Engineer: How does a nanobody hold on to a surface where acidic side chains, costly to strip of water, lie among exposed hydrophobic ones? The target is the ferredoxin subunit of a bacterial 3-phenylpropionate/cinnamic acid dioxygenase.

Target sequence: MSYRVGPADQLPEGEALLVEAKDSGAIEDIAVFHAEDGNFYALQDECTHEVASLSEGWIDGCEVECPLHSSSFDLRTGKVLCMPATKDARTYKVSVVDGNLELDI

Starting nanobody: QVKLEESGGGSVQAGGSLRLSCAASGHISDNYDMGWFRQVPGKEREGVARIATRLGATWYADSVRDRFTISQDNAKNTVYLQMNSLKLEDTAIYYCTLRELRGTIENYKPPVWGQGTQVTVSS

This is the structural model for those sequences.
Amino acid sequence: MSYRVGPADQLPEGEALLVEAKDSGAIEDIAVFHAEDGNFYALQDECTHEVASLSEGWIDGCEVECPLHSSSFDLRTGKVLCMPATKDARTYKVSVVDGNLELDI
Amino acid sequence: QVKLEESGGGSVQAGGSLRLSCAASGHISDNYDMGWFRQVPGKEREGVARIATRLGATWYADSVRDRFTISQDNAKNTVYLQMNSLKLEDTAIYYCTLRELRGTIENYKPPVWGQGTQVTVSS
């Protein structure tokens, strides 16, 4: 099922948005990232190490750092890259359709 | 709408200390973080330190960990960067930044940046 988030050009490169489960109908909140490679990626918003929002993290290239610890994740694959997190983040497909971000949920 | 005013930059000998301040004014939500980036001319801007002001959590770049300390005074909407044991490679323009957290498409605001303050470390 596809959920239309909004205009893709509203999210600058290097920034992230929160898509709340109550709006999307997904099972969880989703973070949407505009990575420094120019592409968009989406991960579960909750860090796998502890209760923290990945949409509030720091983007570096195609990686995001958790806001409370140095844990980081690959935006393309969700793979955990640095401790203290040890579990991969769930990924969601995001695409640009007619100038709008759409999530496959 | 949000303005950032940086102060405390200057020149210092290697091994010395400086303290940067960044005061935020204007209409700010109750959920934001603040931090510092630096830029050497001709190079990409790099993150230095940040603080999640509501949670108190801090982050530091590896190159400054254990030498720099970020702190806050929430009553003044101000963050500080205490820079100790300064090295030649710490010479850069230091920028304060503020971003509001948990932005959805309806309420997204881009980060706000300060004007920058020069830090020069000499031997």

Analyst: It has to supply both polar partners and nonpolar cover, each in its place. All structures and binding effects here are a model's predictions, not measurements. Numbering runs sequentially along each chain, and every edit is to the binder, made on the best design so far, the parent.

Engineer: Would R99Y with L101I be a step backward for this binder?

Analyst: Yes, predicted binding worsens, so neither is kept. In the parent's CDR3, R99 hydrogen-bonds to the backbone of target E56 and G57, and both edited residues lie against target E56. The variant has no reliable pose, so its contacts are unknown, and the two edits cannot be separated.

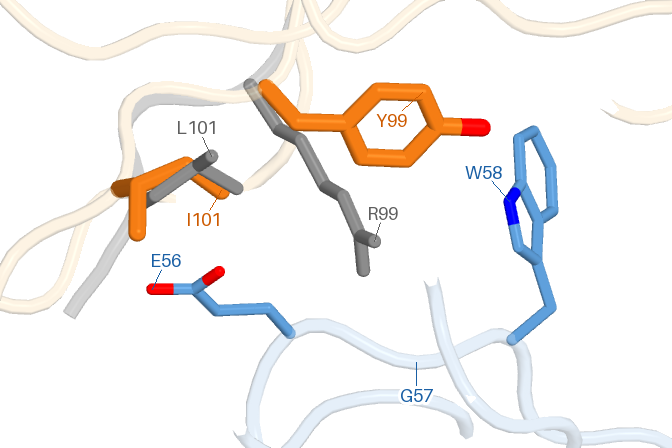
R99Y and L101I overlaid on the parent's pose near target E56, G57 and W58, with old side chains gray, new ones orange and target residues blue. In every panel, a dashed line is a polar contact in that particular model; a bond that most other predictions lack is treated as absent in the text.

Engineer: Is binding diminished in the P111L variant?

Analyst: Yes, diminished in the prediction, and the parent stays. P111 in CDR3 rests against target E15, while the leucine variant cannot be placed with confidence. Proline restricts the backbone, so it may help hold the loop's shape.

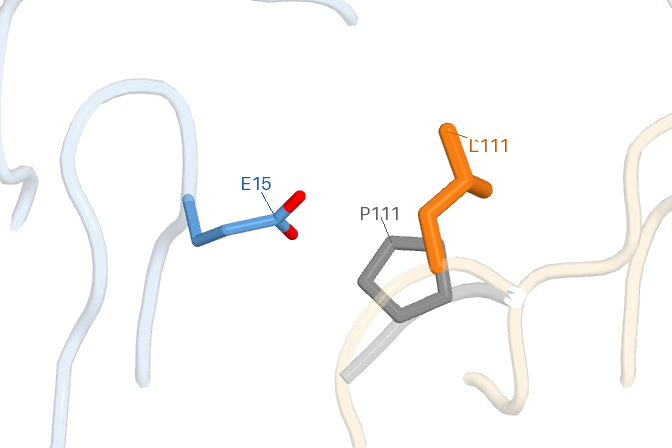
P111L overlaid on the parent's pose beside target E15.

Engineer: Is binding preserved, improved or reduced following I105M?

Analyst: Improved, the model predicts, and this becomes the parent. I105 in CDR3 touches target V5, G6 and Q10. Methionine gives up a backbone hydrogen bond to target Q10 but keeps those neighbours and also reaches target P7 and L17. Its longer, flexible chain seems to fit this largely nonpolar patch more fully.

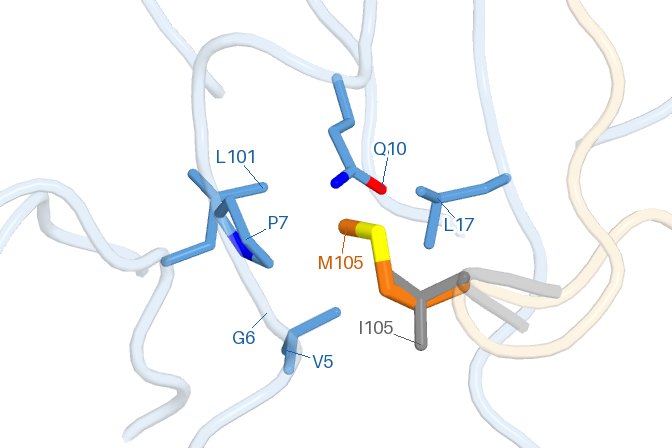
I105M with target V5, G6, P7, Q10, L17 and L101.

Engineer: Where does G103L stand relative to the parent?

Analyst: Far ahead in predicted binding, so it is carried forward. Either residue at this CDR3 position makes a backbone-to-backbone hydrogen bond with target L18, and binder W59 stops leaning on target E65. The contacts don't explain the gain. Possibly replacing flexible glycine steadies the loop.

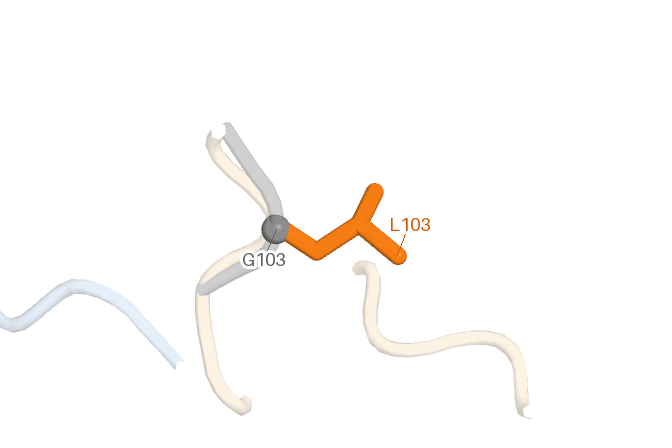
G103L, with no target residue close enough to draw.

Engineer: Could D33A with L103Y cost the binder some of its grip?

Analyst: Yes, the predicted grip loosens greatly, and both are dropped. In the parent, D33 in CDR1 hydrogen-bonds to target W58, and L103 bonds to the backbone of target L18. Alanine cannot make that side-chain bond, but with no dependable pose and two edits together, the cause stays open.

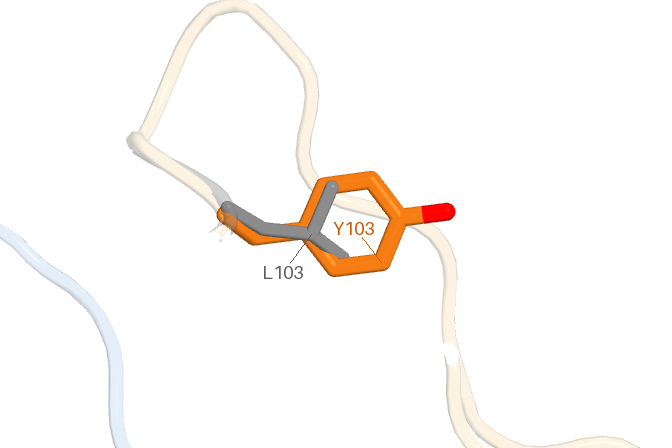
L103Y, with no target residue near enough to show.

Engineer: What happens if we go with A52I and T53V?

Analyst: Predicted binding improves, and the pair joins the parent. In CDR2, A52 touches target W58, whereas the larger isoleucine spans target W58 and P67. Position 53 has no steady target contact before or after. Binder N31 also gains a hydrogen bond to target E56, and binder R102 moves its salt bridge from target E56 to D29. Fuller nonpolar contact is a plausible reason, though this round isolates neither edit.

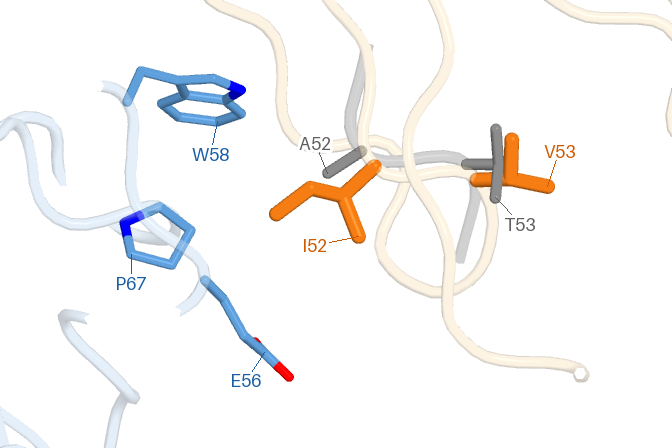
A52I and T53V with target E56, W58 and P67.

Engineer: Would L101I alone be a step backward?

Analyst: Yes, computed binding worsens, so leucine stays. Both side chains sit against target E56, but binder N31 loses its bond to that glutamate. Binder R102 leaves target L18 and D29 and pairs with target E56 again. Branching nearer the backbone may disturb how CDR3 presents its neighbours.

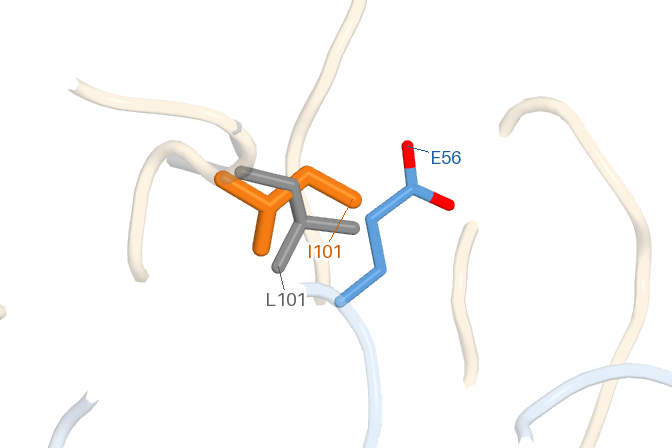
L101I beside target E56.

Engineer: Is binding diminished with W59I and R99M?

Analyst: Yes, sharply in the prediction, and neither is kept. The pose shifts, and CDR2 position 59 trades target W58 for target P67 and L68. R99 has a salt bridge to target E15 and bonds to the backbone of target E56 and G57, whereas methionine only grazes target E15. Binder D33 and I52 lose their contacts with target W58, and binder E44 nears the like-charged target E36. New polar contacts from binder R50 and R102 apparently cannot compensate.

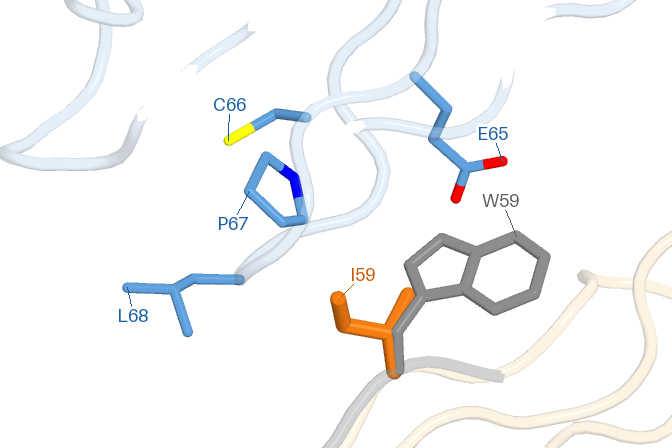
W59I with target E65, C66, P67 and L68, the old binder overlaid on the new pose.

Engineer: Is binding preserved, improved or reduced following E106P?

Analyst: Preserved, by the model's estimate, and the parent is unchanged. Neither residue at this CDR3 position touches the target steadily, which may be why losing a charge and constraining the backbone matter so little.

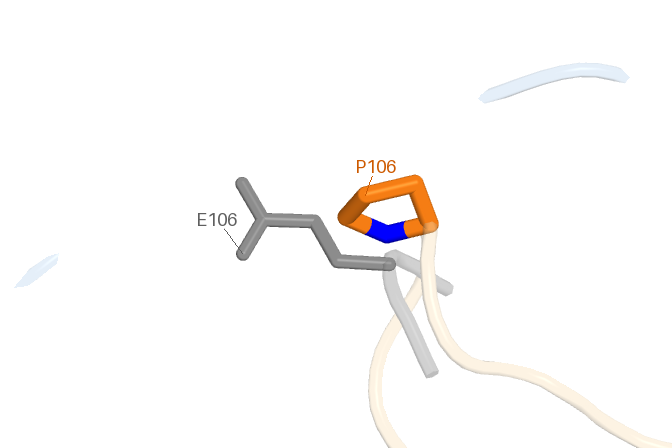
E106P, with no target residue within drawing range.

Engineer: Where does N31D with I52F stand against the parent?

Analyst: Far behind in predicted binding, so both are discarded. N31 in CDR1 hydrogen-bonds to target E56, but aspartate, normally a like charge with no hydrogen to donate, makes no lasting contact. Phenylalanine keeps target P67 and loses target W58. Binder D33 also loses its bond to target W58, and the salt bridges from binder R54 to target E56 and binder R99 to target E15 go. Charge, bulk or both could be responsible.

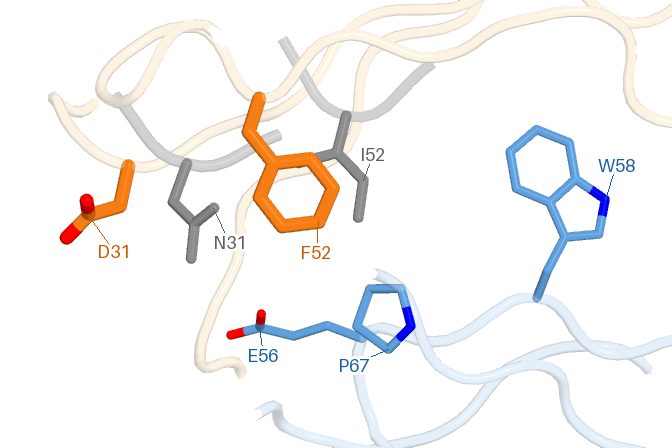
I52F and N31D with target E56, W58 and P67.

Engineer: Could R99K cost the binder some of its grip?

Analyst: No, the expected grip stays about the same, and the parent retains arginine. Lysine keeps the salt bridge to target E15 without the bonds to the backbone of target E56 and G57. That suggests positive charge matters most here. The uncharged tyrosine and methionine variants fit this reading, although each carries a second edit.

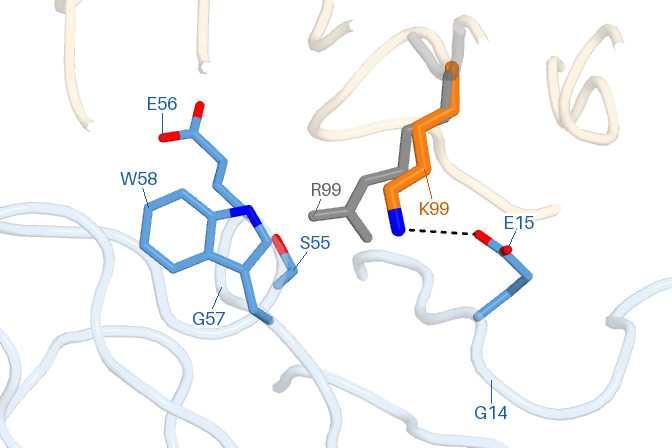
R99K with target G14, E15, S55, E56, G57 and W58.

Engineer: What happens if we go with I52P?

Analyst: Predicted binding gets weaker, so isoleucine stays. Proline has no steady contact where isoleucine covers target W58 and P67. Binder N31 and R54 let go of target E56, and binder D33 of target W58, although binder W59 gains a hydrogen bond to target E65. Isoleucine may therefore help seat the surrounding polar contacts too.

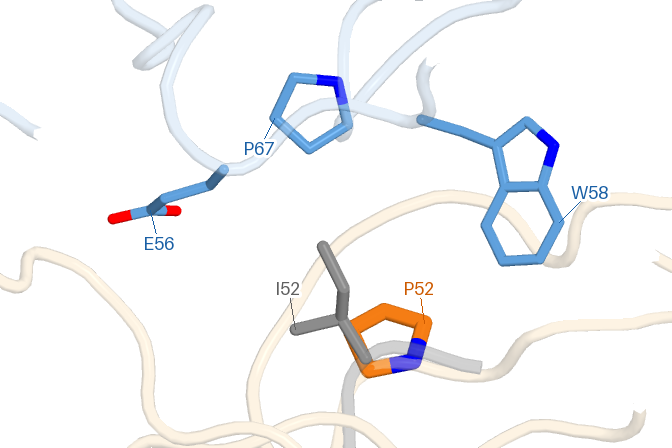
I52P with target E56, W58 and P67.

Engineer: Would I52A with L103G be a step backward?

Analyst: Yes, a long one in the prediction, and neither reversion is kept. Alanine still touches target W58 but no longer reaches target P67, while glycine keeps the backbone bond to target L18. Binder N31 and R54 lose target E56, and binder R102 loses target L18. V53 is still present, so it evidently cannot sustain the gains without these two.

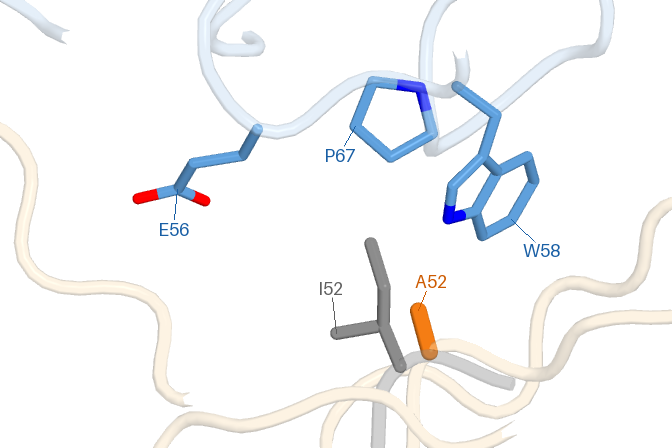
I52A with target E56, W58 and P67.

Engineer: Is binding diminished in the variant with N31L and M105H?

Analyst: Yes, greatly, the model predicts, and the parent stands. Leucine only brushes target E56 where asparagine bonds to it. Histidine keeps target V5 and G6 and makes backbone-involving hydrogen bonds with target V5 and Q10, but loses methionine's reach to target P7 and L17. Binder R54 and R102 lose their bridges to target E56 and D29, respectively, with R102 turning to target E56, and binder L55 leaves target L68. Either swap in polarity could be costly.

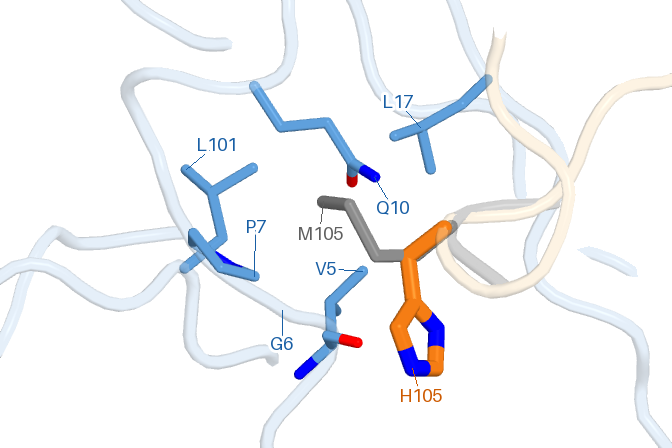
M105H with target V5, G6, P7, Q10, L17 and L101.

Engineer: Is binding preserved, improved or reduced following Y108F?

Analyst: Preserved in the prediction, so the parent keeps tyrosine. Both rings at this CDR3 position lie against target Q10, L11 and P12. The hydroxyl appears dispensable.

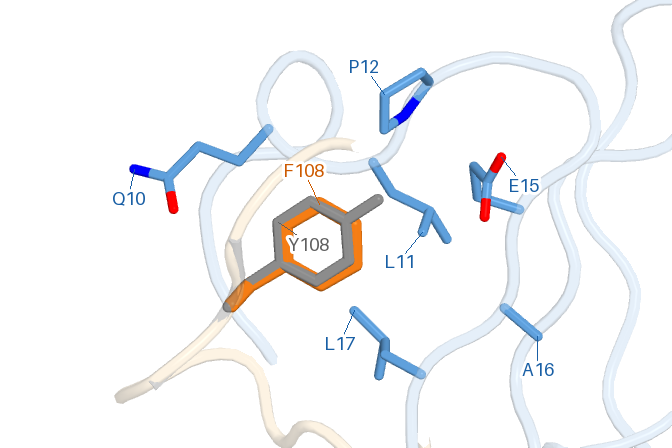
Y108F with target Q10, L11, P12, E15, A16 and L17.

Engineer: Where does D33L stand relative to the parent?

Analyst: Behind it in computed binding, and it is not adopted. Leucine touches target W58 but cannot accept a hydrogen bond from it as aspartate can. Binder I52 loses target P67, and binder R99 loses its bonds to the backbone of target E56 and G57. A polar partner seems to suit this side of the tryptophan better than more hydrophobic bulk.

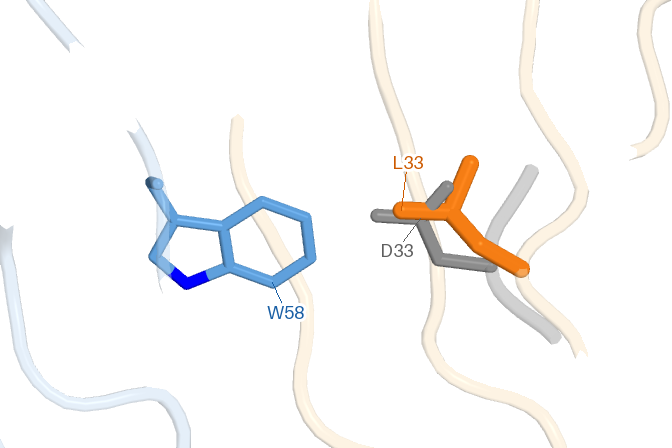
D33L beside target W58.

Engineer: Could N31F with A57S cost the binder some of its grip?

Analyst: Yes, the modelled grip loosens, and both are left out. Phenylalanine makes no steady contact in place of asparagine's bond to target E56. In CDR2, serine turns alanine's nonpolar contact with target P67 into a hydrogen bond to its backbone. Binder R54 loses target E56, and binder R102 switches from target D29 to E56. Every replacement of N31 loses its bond and scores lower, but always alongside another edit.

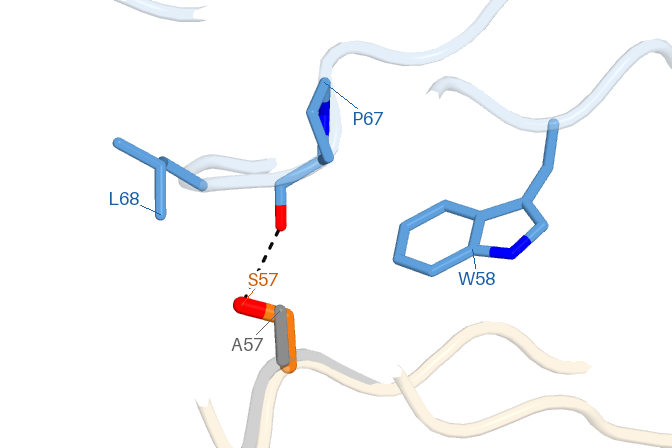
A57S with target W58, P67 and L68.

Engineer: What happens if we go with P111E?

Analyst: Predicted binding gets much weaker, so proline stays. The new glutamate's backbone hydrogen-bonds to target E15, but its charge sits close to that same acid, and binder R99 loses its salt bridge there. New bonds from binder Y108 to target E15 and binder W59 to target E65 don't make up for it. Repulsion probably contributes, and since leucine also fares poorly, losing proline's shape may too.

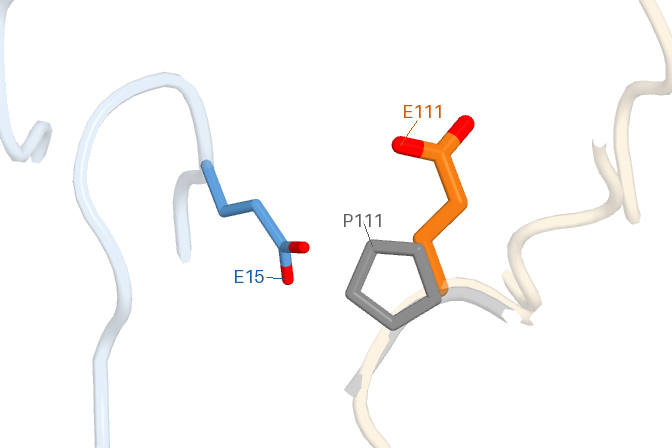
P111E beside target E15.

Engineer: Which design comes out best overall?

Analyst: The one carrying I105M, G103L, A52I and T53V. Its predicted binding is far better than the starting design's, with moderate confidence in the interface.

Final nanobody: QVKLEESGGGSVQAGGSLRLSCAASGHISDNYDMGWFRQVPGKEREGVARIIVRLGATWYADSVRDRFTISQDNAKNTVYLQMNSLKLEDTAIYYCTLRELRLTMENYKPPVWGQGTQVTVSS

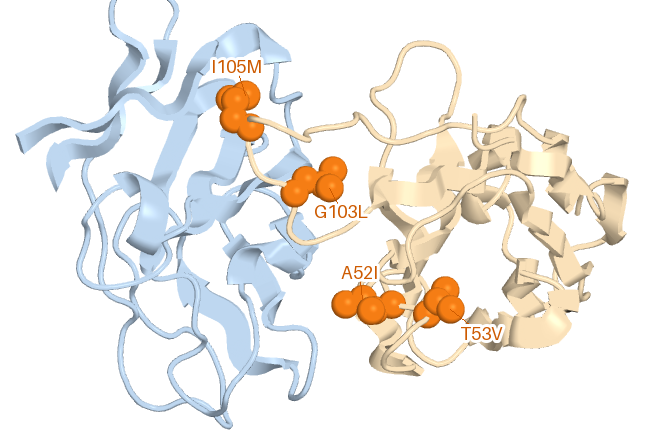
The whole final complex, with the target pale blue, the binder pale orange and side chains that differ from the start as orange spheres.

Engineer: So what does this target want from a binder?

Analyst: The predictions favor nonpolar side chains of fitting shape: isoleucine at binder 52 across target W58 and P67, methionine at 105 reaching target P7 and L17, and either tyrosine or phenylalanine at 108 over target L11 and P12. In CDR3 they also favor L101, P111 and L103, the last for reasons its contacts don't reveal.

Around these, they favor polar partners: arginine or lysine at binder 99 for target E15, and binder D33 for target W58. Binder N31 at target E56 and binder W59 at target W58 look worth keeping, though neither is edited alone. Binder R54 and R102 supply further salt bridges but are never varied.

They disfavor an acid beside target E15, glycine at binder 103, proline at 52, and hydrophobic replacements for the polar partners. A new hydrogen bond is no assurance of better predicted binding when existing salt bridges or nonpolar contacts are lost with it.